# Editing a minibinder against CutA

The target is the divalent-cation tolerance protein CutA from Tsuneonella.

Target sequence: MSLGAPALIWTPVDTAENARNLAISIVGSGLAACANVIGPIESHFVWKGAMQRSEEYGVLIKLDARTLDAAVAMVEELHVYDVPVVIGWRADSAPPATLAFLAYGLD

Starting binder sequence: SARRRAKRKMLEALGSEAVLEVFKNALLVEFDGIPFLLQFSKKGRVYSTPYLPDARKYSDEELERWAREAEKAKEELEKYIEEVQRR

In silico complex, binder last:
Amino acid sequence: MSLGAPALIWTPVDTAENARNLAISIVGSGLAACANVIGPIESHFVWKGAMQRSEEYGVLIKLDARTLDAAVAMVEELHVYDVPVVIGWRADSAPPATLAFLAYGLD
Amino acid sequence: SARRRAKRKMLEALGSEAVLEVFKNALLVEFDGIPFLLQFSKKGRVYSTPYLPDARKYSDEELERWAREAEKAKEELEKYIEEVQRR
Repeated sequence: MSLGAPALIWTPVDTAENARNLAISIVGSGLAACANVIGPIESHFVWKGAMQRSEEYGVLIKLDARTLDAAVAMVEELHVYDVPVVIGWRADSAPPATLAFLAYGLD
Repeated sequence: SARRRAKRKMLEALGSEAVLEVFKNALLVEFDGIPFLLQFSKKGRVYSTPYLPDARKYSDEELERWAREAEKAKEELEKYIEEVQRR
């Protein structure tokens, strides 16, 4: 039986509290196996022509690639920002035990 | 916004005794004895997740019992949410 490929989603959020709530919801939906809240992080970006610096918290979501597009859409929809950065990608390699963990509940 | 309207409807329907904590786009509530995180999407959808912090404090038997109770409560809560959101 072919298991899916591993996948990841990265999205910064404004506070640890909002990051935690997002992580709980995406894992609780069954679309993702787990999520890490990472922070504080220092974010640098240009907004309306000006350099900005802010403190944020990253959410790193680990999942089976079969649900990647659905999970990206749910993360964007739940996000506290009107226009968040949400980036998902498929990974090339993981050991069999990790692949089984990521796929748990999908079959 | 659809998100703010969905959140307001849940706050009004549940009352202050059921609401454990209010976040910008979420509510922590107690329903049928189970804590749930309600998260409100930009489209006004409400997602419910049963929540048990620090599950390591509990035996396997306690966790299995909690999971069964949480599943039953989630089914009832989702019916309730649908009714409230139609108001």

All structures and binding outcomes here are computed predictions, with no measured affinity behind them.

## Step 1: R4A

With R4A, in the binder's first helix, predicted affinity is essentially unchanged. Neither arginine nor alanine makes a lasting contact with the target here. The starting design remains the template, the best design so far and the basis for the next edit.

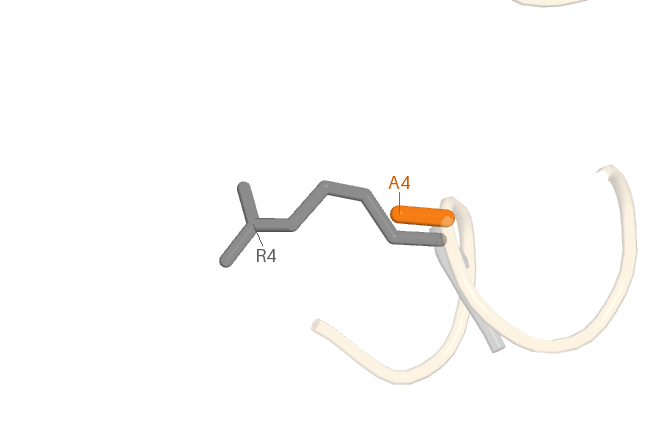
R4A, with no target residue near enough to draw; close-ups show old side chains in gray, new ones in orange and target residues in blue. Only one of the repeated predictions is pictured each time, with dashes for its possible hydrogen bonds; the text follows the consensus of the predictions, so the two can differ.

## Step 2: S41L

S41L, in strand 3, is predicted to diminish binding and is dropped. Serine lies against target E77 and hydrogen-bonds to it, whereas the variant cannot be placed reliably. Leucine probably suits this carboxylate poorly, being bulkier and lacking a hydroxyl.

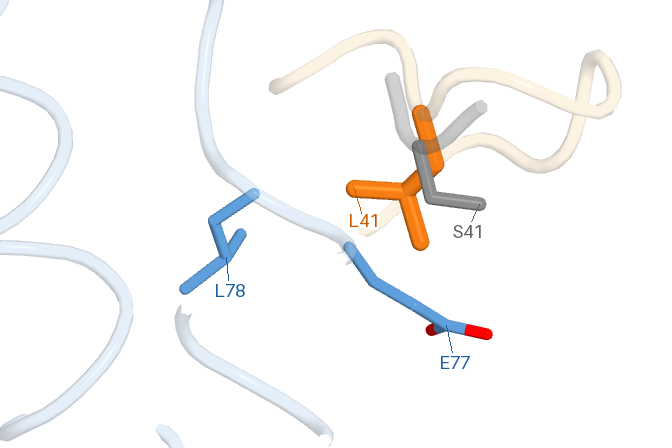
S41L beside target E77 and L78.

## Step 3: F23W and R45F

Predicted affinity falls sharply when F23W in strand 1 joins R45F in strand 4. In the template, F23 rests on target E17 and N21, and R45 forms a salt bridge with target E77. Added bulk or lost charge could explain the variant's uncertain placement. Neither edit is kept.

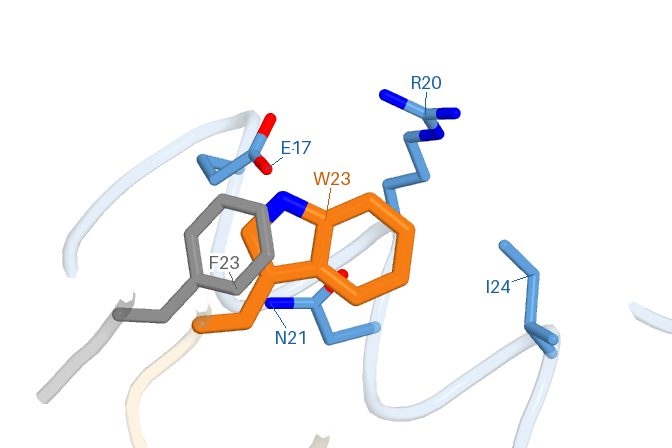
F23W with target E17, R20, N21 and I24.

## Step 4: F23L and A26E

F23L with A26E, in strand 2, gives much weaker predicted binding, and the template stands. No dependable complex emerges. Leucine removes the flat ring covering target E17 and N21, while glutamate puts a charge where alanine only grazes N21. Either could be responsible.

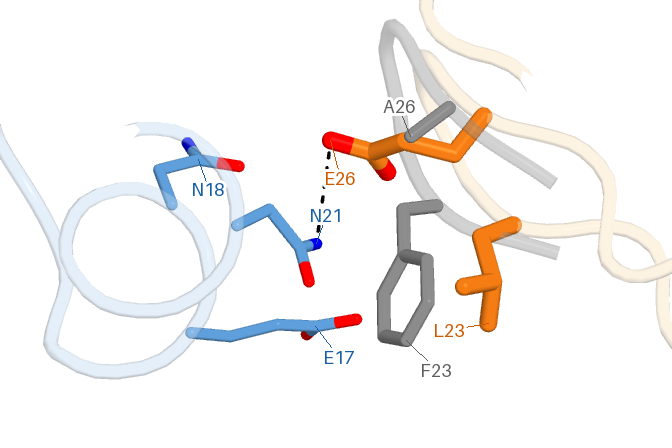
F23L and A26E near target E17, N18 and N21.

## Step 5: R3V, F23Y and S41Y

For R3V, F23Y and S41Y together, predicted affinity is far lower, so all are discarded. Binder R3, in helix 1, hydrogen-bonds to the backbone of target H79, which a valine side chain cannot do. The tyrosines add a hydroxyl at position 23 and considerable bulk beside target E77. The binding mode becomes uncertain, with no single cause identifiable.

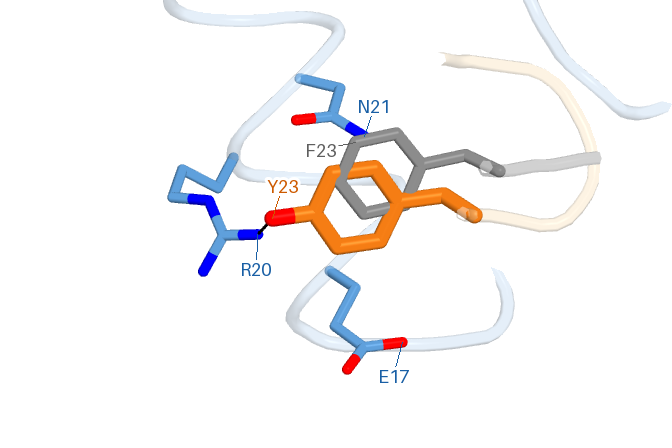
F23Y with target E17, R20 and N21.

## Step 6: E21K

E21K, in strand 1, is predicted to boost binding. The original glutamate sits near target E17, placing two negative charges together. Lysine forms a salt bridge with E17 instead, and this switch from repulsion to attraction likely explains the gain. The variant becomes the template.

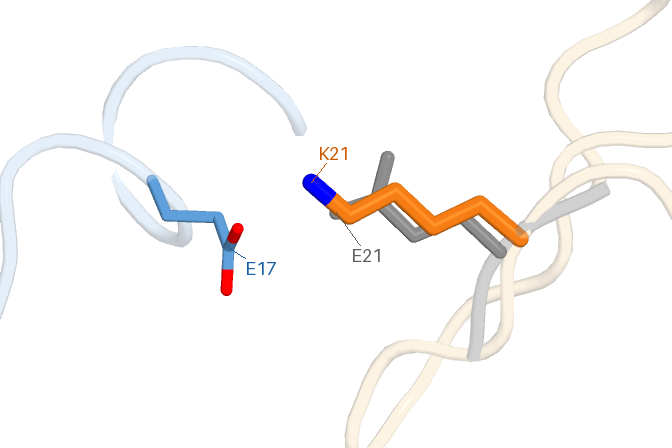
E21K beside target E17.

## Step 7: K21R, L37F and K42F

Combining K21R, L37F and K42F makes predicted binding much weaker, and none is retained. The variant has no trustworthy placement. Arginine preserves the charge facing target E17, but phenylalanine may crowd target N21 and I24, where L37 of strand 3 fits. Binder loop residue K42 hydrogen-bonds to the backbone of target E76, Y81 and D82, a role an aromatic ring cannot fill.

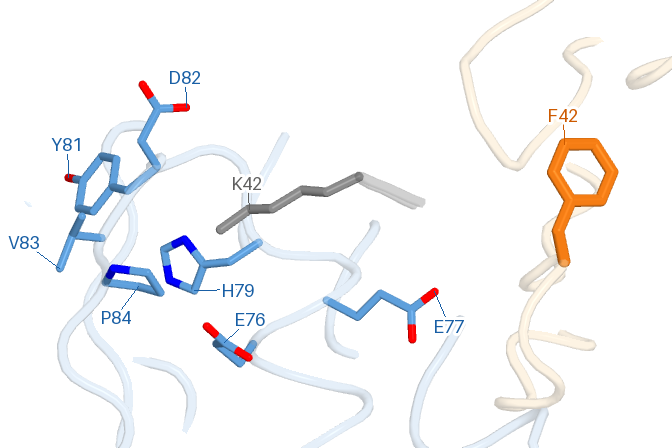
K42F laid onto the template's pose, near target E76, E77, Y81 and D82.

## Step 8: L28N and Q39M

Predicted affinity rises markedly with L28N in strand 2 and Q39M in strand 3, and both enter the template. Methionine gives up glutamine's hydrogen bond to target S25 but still lies against N21, S25 and L78. A flexible, nonpolar chain may suit this partly hydrophobic patch better. Position 28 has no persistent contact before or after, though the edits are not tested separately.

Elsewhere, binder R3 and N25 gain hydrogen bonds to the backbone of target L78. N25 also settles against target V80, while binder Y51 loses contact with target I24.

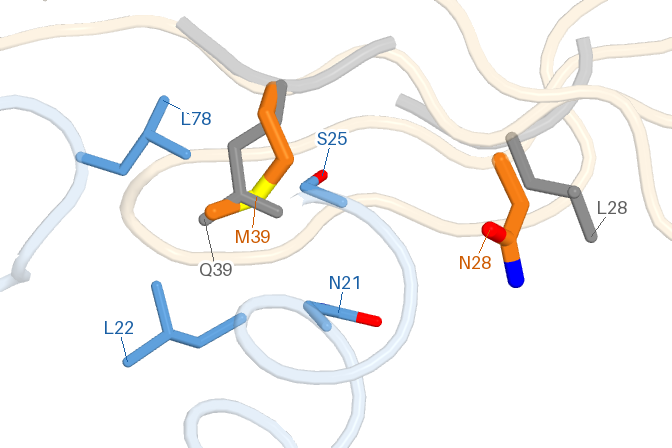
Q39M and L28N, with target N21, L22, S25 and L78.

## Step 9: L37V and Y51D

The pair L37V and Y51D is far inferior by the score and is set aside. No convincing complex is modelled. Valine shortens the side chain meeting target N21 and I24. Binder loop residue Y51 has no stable contact in this template, so the contacts cannot say what aspartate costs there.

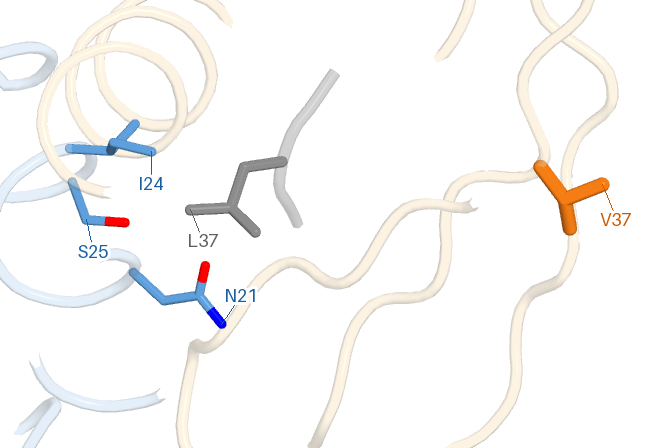
L37V laid onto the template's pose, near target N21, I24 and S25.

## Step 10: L37V, D54P and R68E

With L37V, D54P and R68E, predicted affinity is higher, and all three join the template. Valine keeps the contacts with target N21 and I24, which suggests that Y51D, alone or in combination, caused the preceding loss. Position 54, in a loop, and position 68, in helix 2, make no lasting target contact.

Binder R3 gains a hydrogen bond to the backbone of target E77, and binder K21 and K24 now lean on target E17 and V80, respectively. Binder K42 loses a contact with target H79. No one edit can claim the net gain.

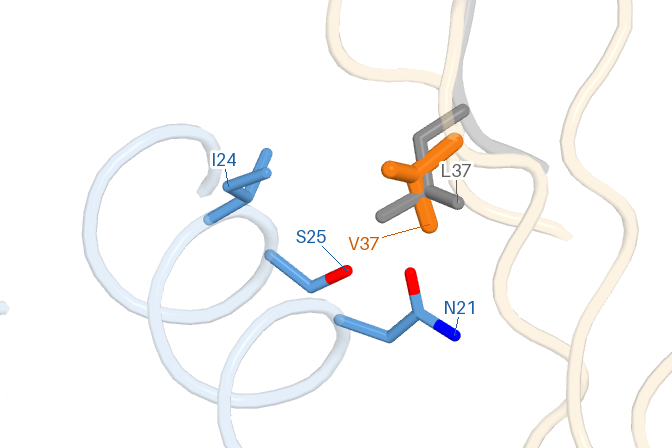
L37V with target N21, I24 and S25.

## Step 11: F23K, V37L and T49V

F23K, V37L and T49V are together predicted to diminish binding greatly, leaving the template in place. The variant's position on the target is unresolved. Leucine at 37 is accommodated in earlier templates, so suspicion falls on the other edits. Lysine replaces the ring over target E17 and N21, and valine removes the hydroxyl from T49, which meets target I24 and G28 from strand 4.

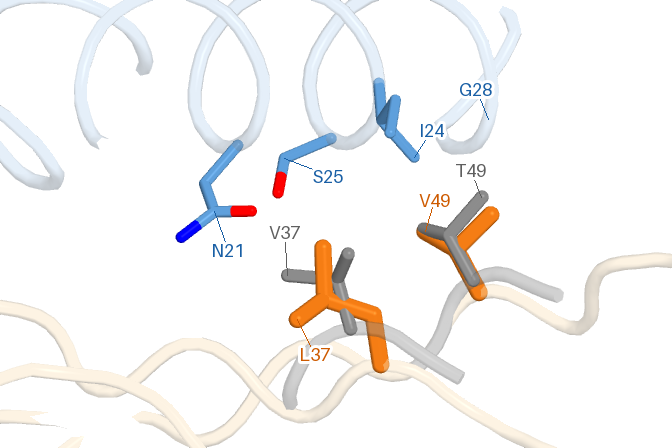
V37L and T49V near target N21, I24, S25 and G28.

## Step 12: K24F

Predicted affinity drops steeply with the loop edit K24F, which is rejected. Lysine rests against target V80, but phenylalanine finds no consistent partner. The binder shifts, losing R3's hydrogen bonds to the backbone of target E77 and L78, and K21's packing against target E17. A hydrophobic neighbor is apparently no guarantee that a ring will fit.

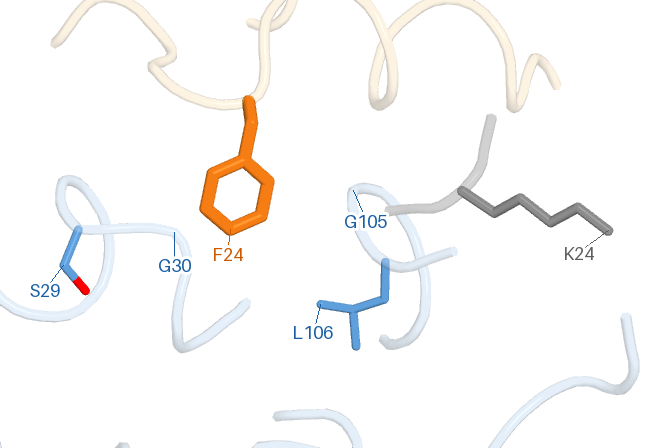
K24F with the old binder laid onto the new pose, near target S29, G30, G105 and L106.

## Step 13: M39L

M39L gives lower predicted affinity, so methionine stays. In the current template it touches target N21, L22, S25 and L78. Leucine keeps all but L22, although binder K42 gains a contact with target D82. Both side chains are nonpolar, so methionine's longer, unbranched reach is the likely advantage.

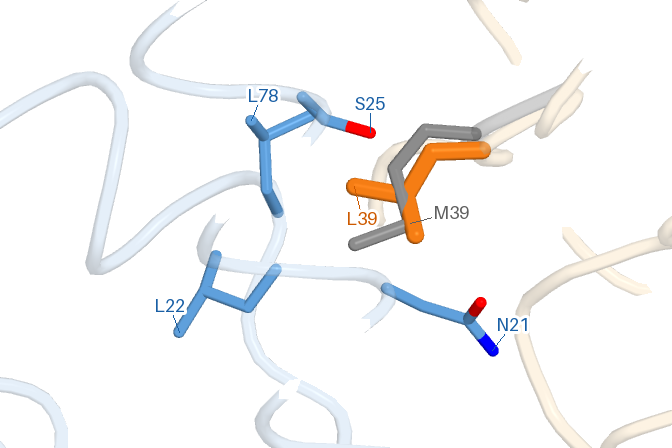
M39L among target N21, L22, S25 and L78.

## Step 14: M39L and Y51H

When M39L is paired with Y51H, predicted binding is far weaker, and the template is unchanged. The variant lacks a credible docking position. Binder Y51 again lies against target I24 in this template. Since the loss exceeds that of M39L alone, the smaller, more polar histidine probably adds to it.

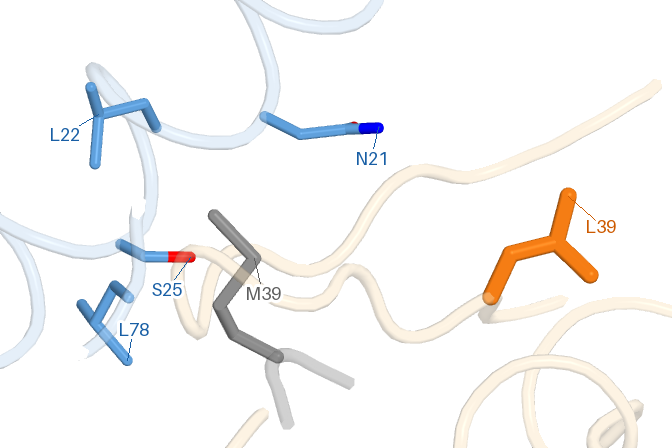
M39L laid onto the template's pose, with target N21, L22, S25 and L78.

## Step 15: N25V and V37T

N25V with V37T is much inferior by the score, and neither is adopted. The complex becomes poorly defined. Binder loop residue N25 touches target V80 and hydrogen-bonds to the backbone of L78, but valine has no polar group to offer. Threonine, meanwhile, brings a hydroxyl to the contact with hydrophobic target I24. Either mismatch could contribute.

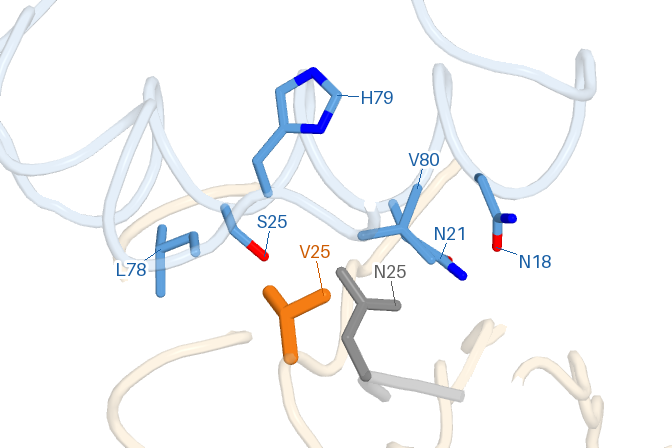
N25V laid onto the template's pose, near target L78, H79 and V80.

## Step 16: F23R, V37T and K42Y

Under F23R, V37T and K42Y, predicted affinity falls a long way, and the edits are discarded. The variant cannot be positioned with confidence. It replaces the ring over target E17 and N21, adds polarity beside target I24, and removes the lysine that bonds to the backbone of target E76, Y81 and D82. These effects cannot be separated.

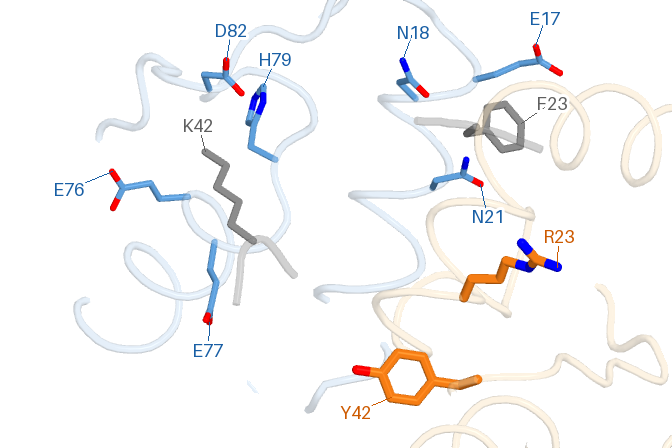
K42Y and F23R laid onto the template's pose, near target E17, N21, E76, E77 and D82.

## What the target favors

The best design is the template from step 10, carrying E21K, L28N, L37V, Q39M, D54P and R68E. Its interface is modelled with confidence, and its predicted binding is far stronger than that of the starting design.

Final binder sequence: SARRRAKRKMLEALGSEAVLKVFKNALNVEFDGIPFVLMFSKKGRVYSTPYLPPARKYSDEELERWAEEAEKAKEELEKYIEEVQRR

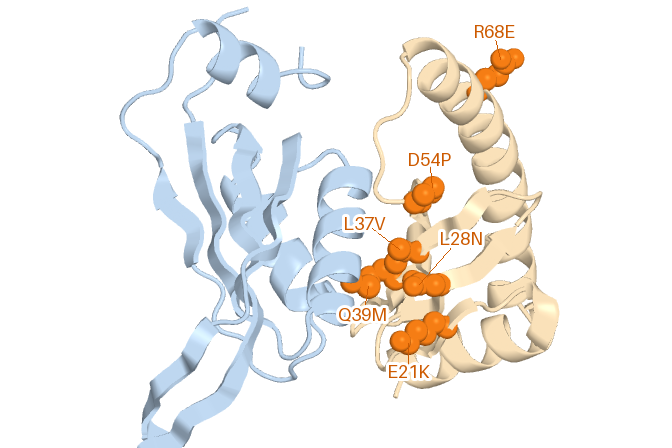
The final complex, with the target in pale blue, the binder in pale orange and side chains that differ from the start as orange spheres.

Along the target helix spanning E17 to G28, the predictions favor a positive charge at binder position 21, opposite E17, and methionine at 39, reaching L22 and L78. Target I24 is covered by binder V37, T49 and Y51, with valine or leucine accommodated at 37. Binder F23 lies over target E17 and N21, while binder N28 hydrogen-bonds to target R20 and N21 in the final model.

From target E76 to D82, the predictions favor hydrogen-bond donors that can reach the backbone, supplied by binder R3, N25 and K42. Small, polar S41 sits against target E77, K24 rests on target V80, and Y47 covers target M74 and L78.

The single edits argue against a negative charge at binder position 21, leucine at 39 or 41, and phenylalanine at 24. Replacing F23, K42 or Y51 also accompanies much weaker predicted binding each time, but always alongside other edits, so the case for preserving them is less direct.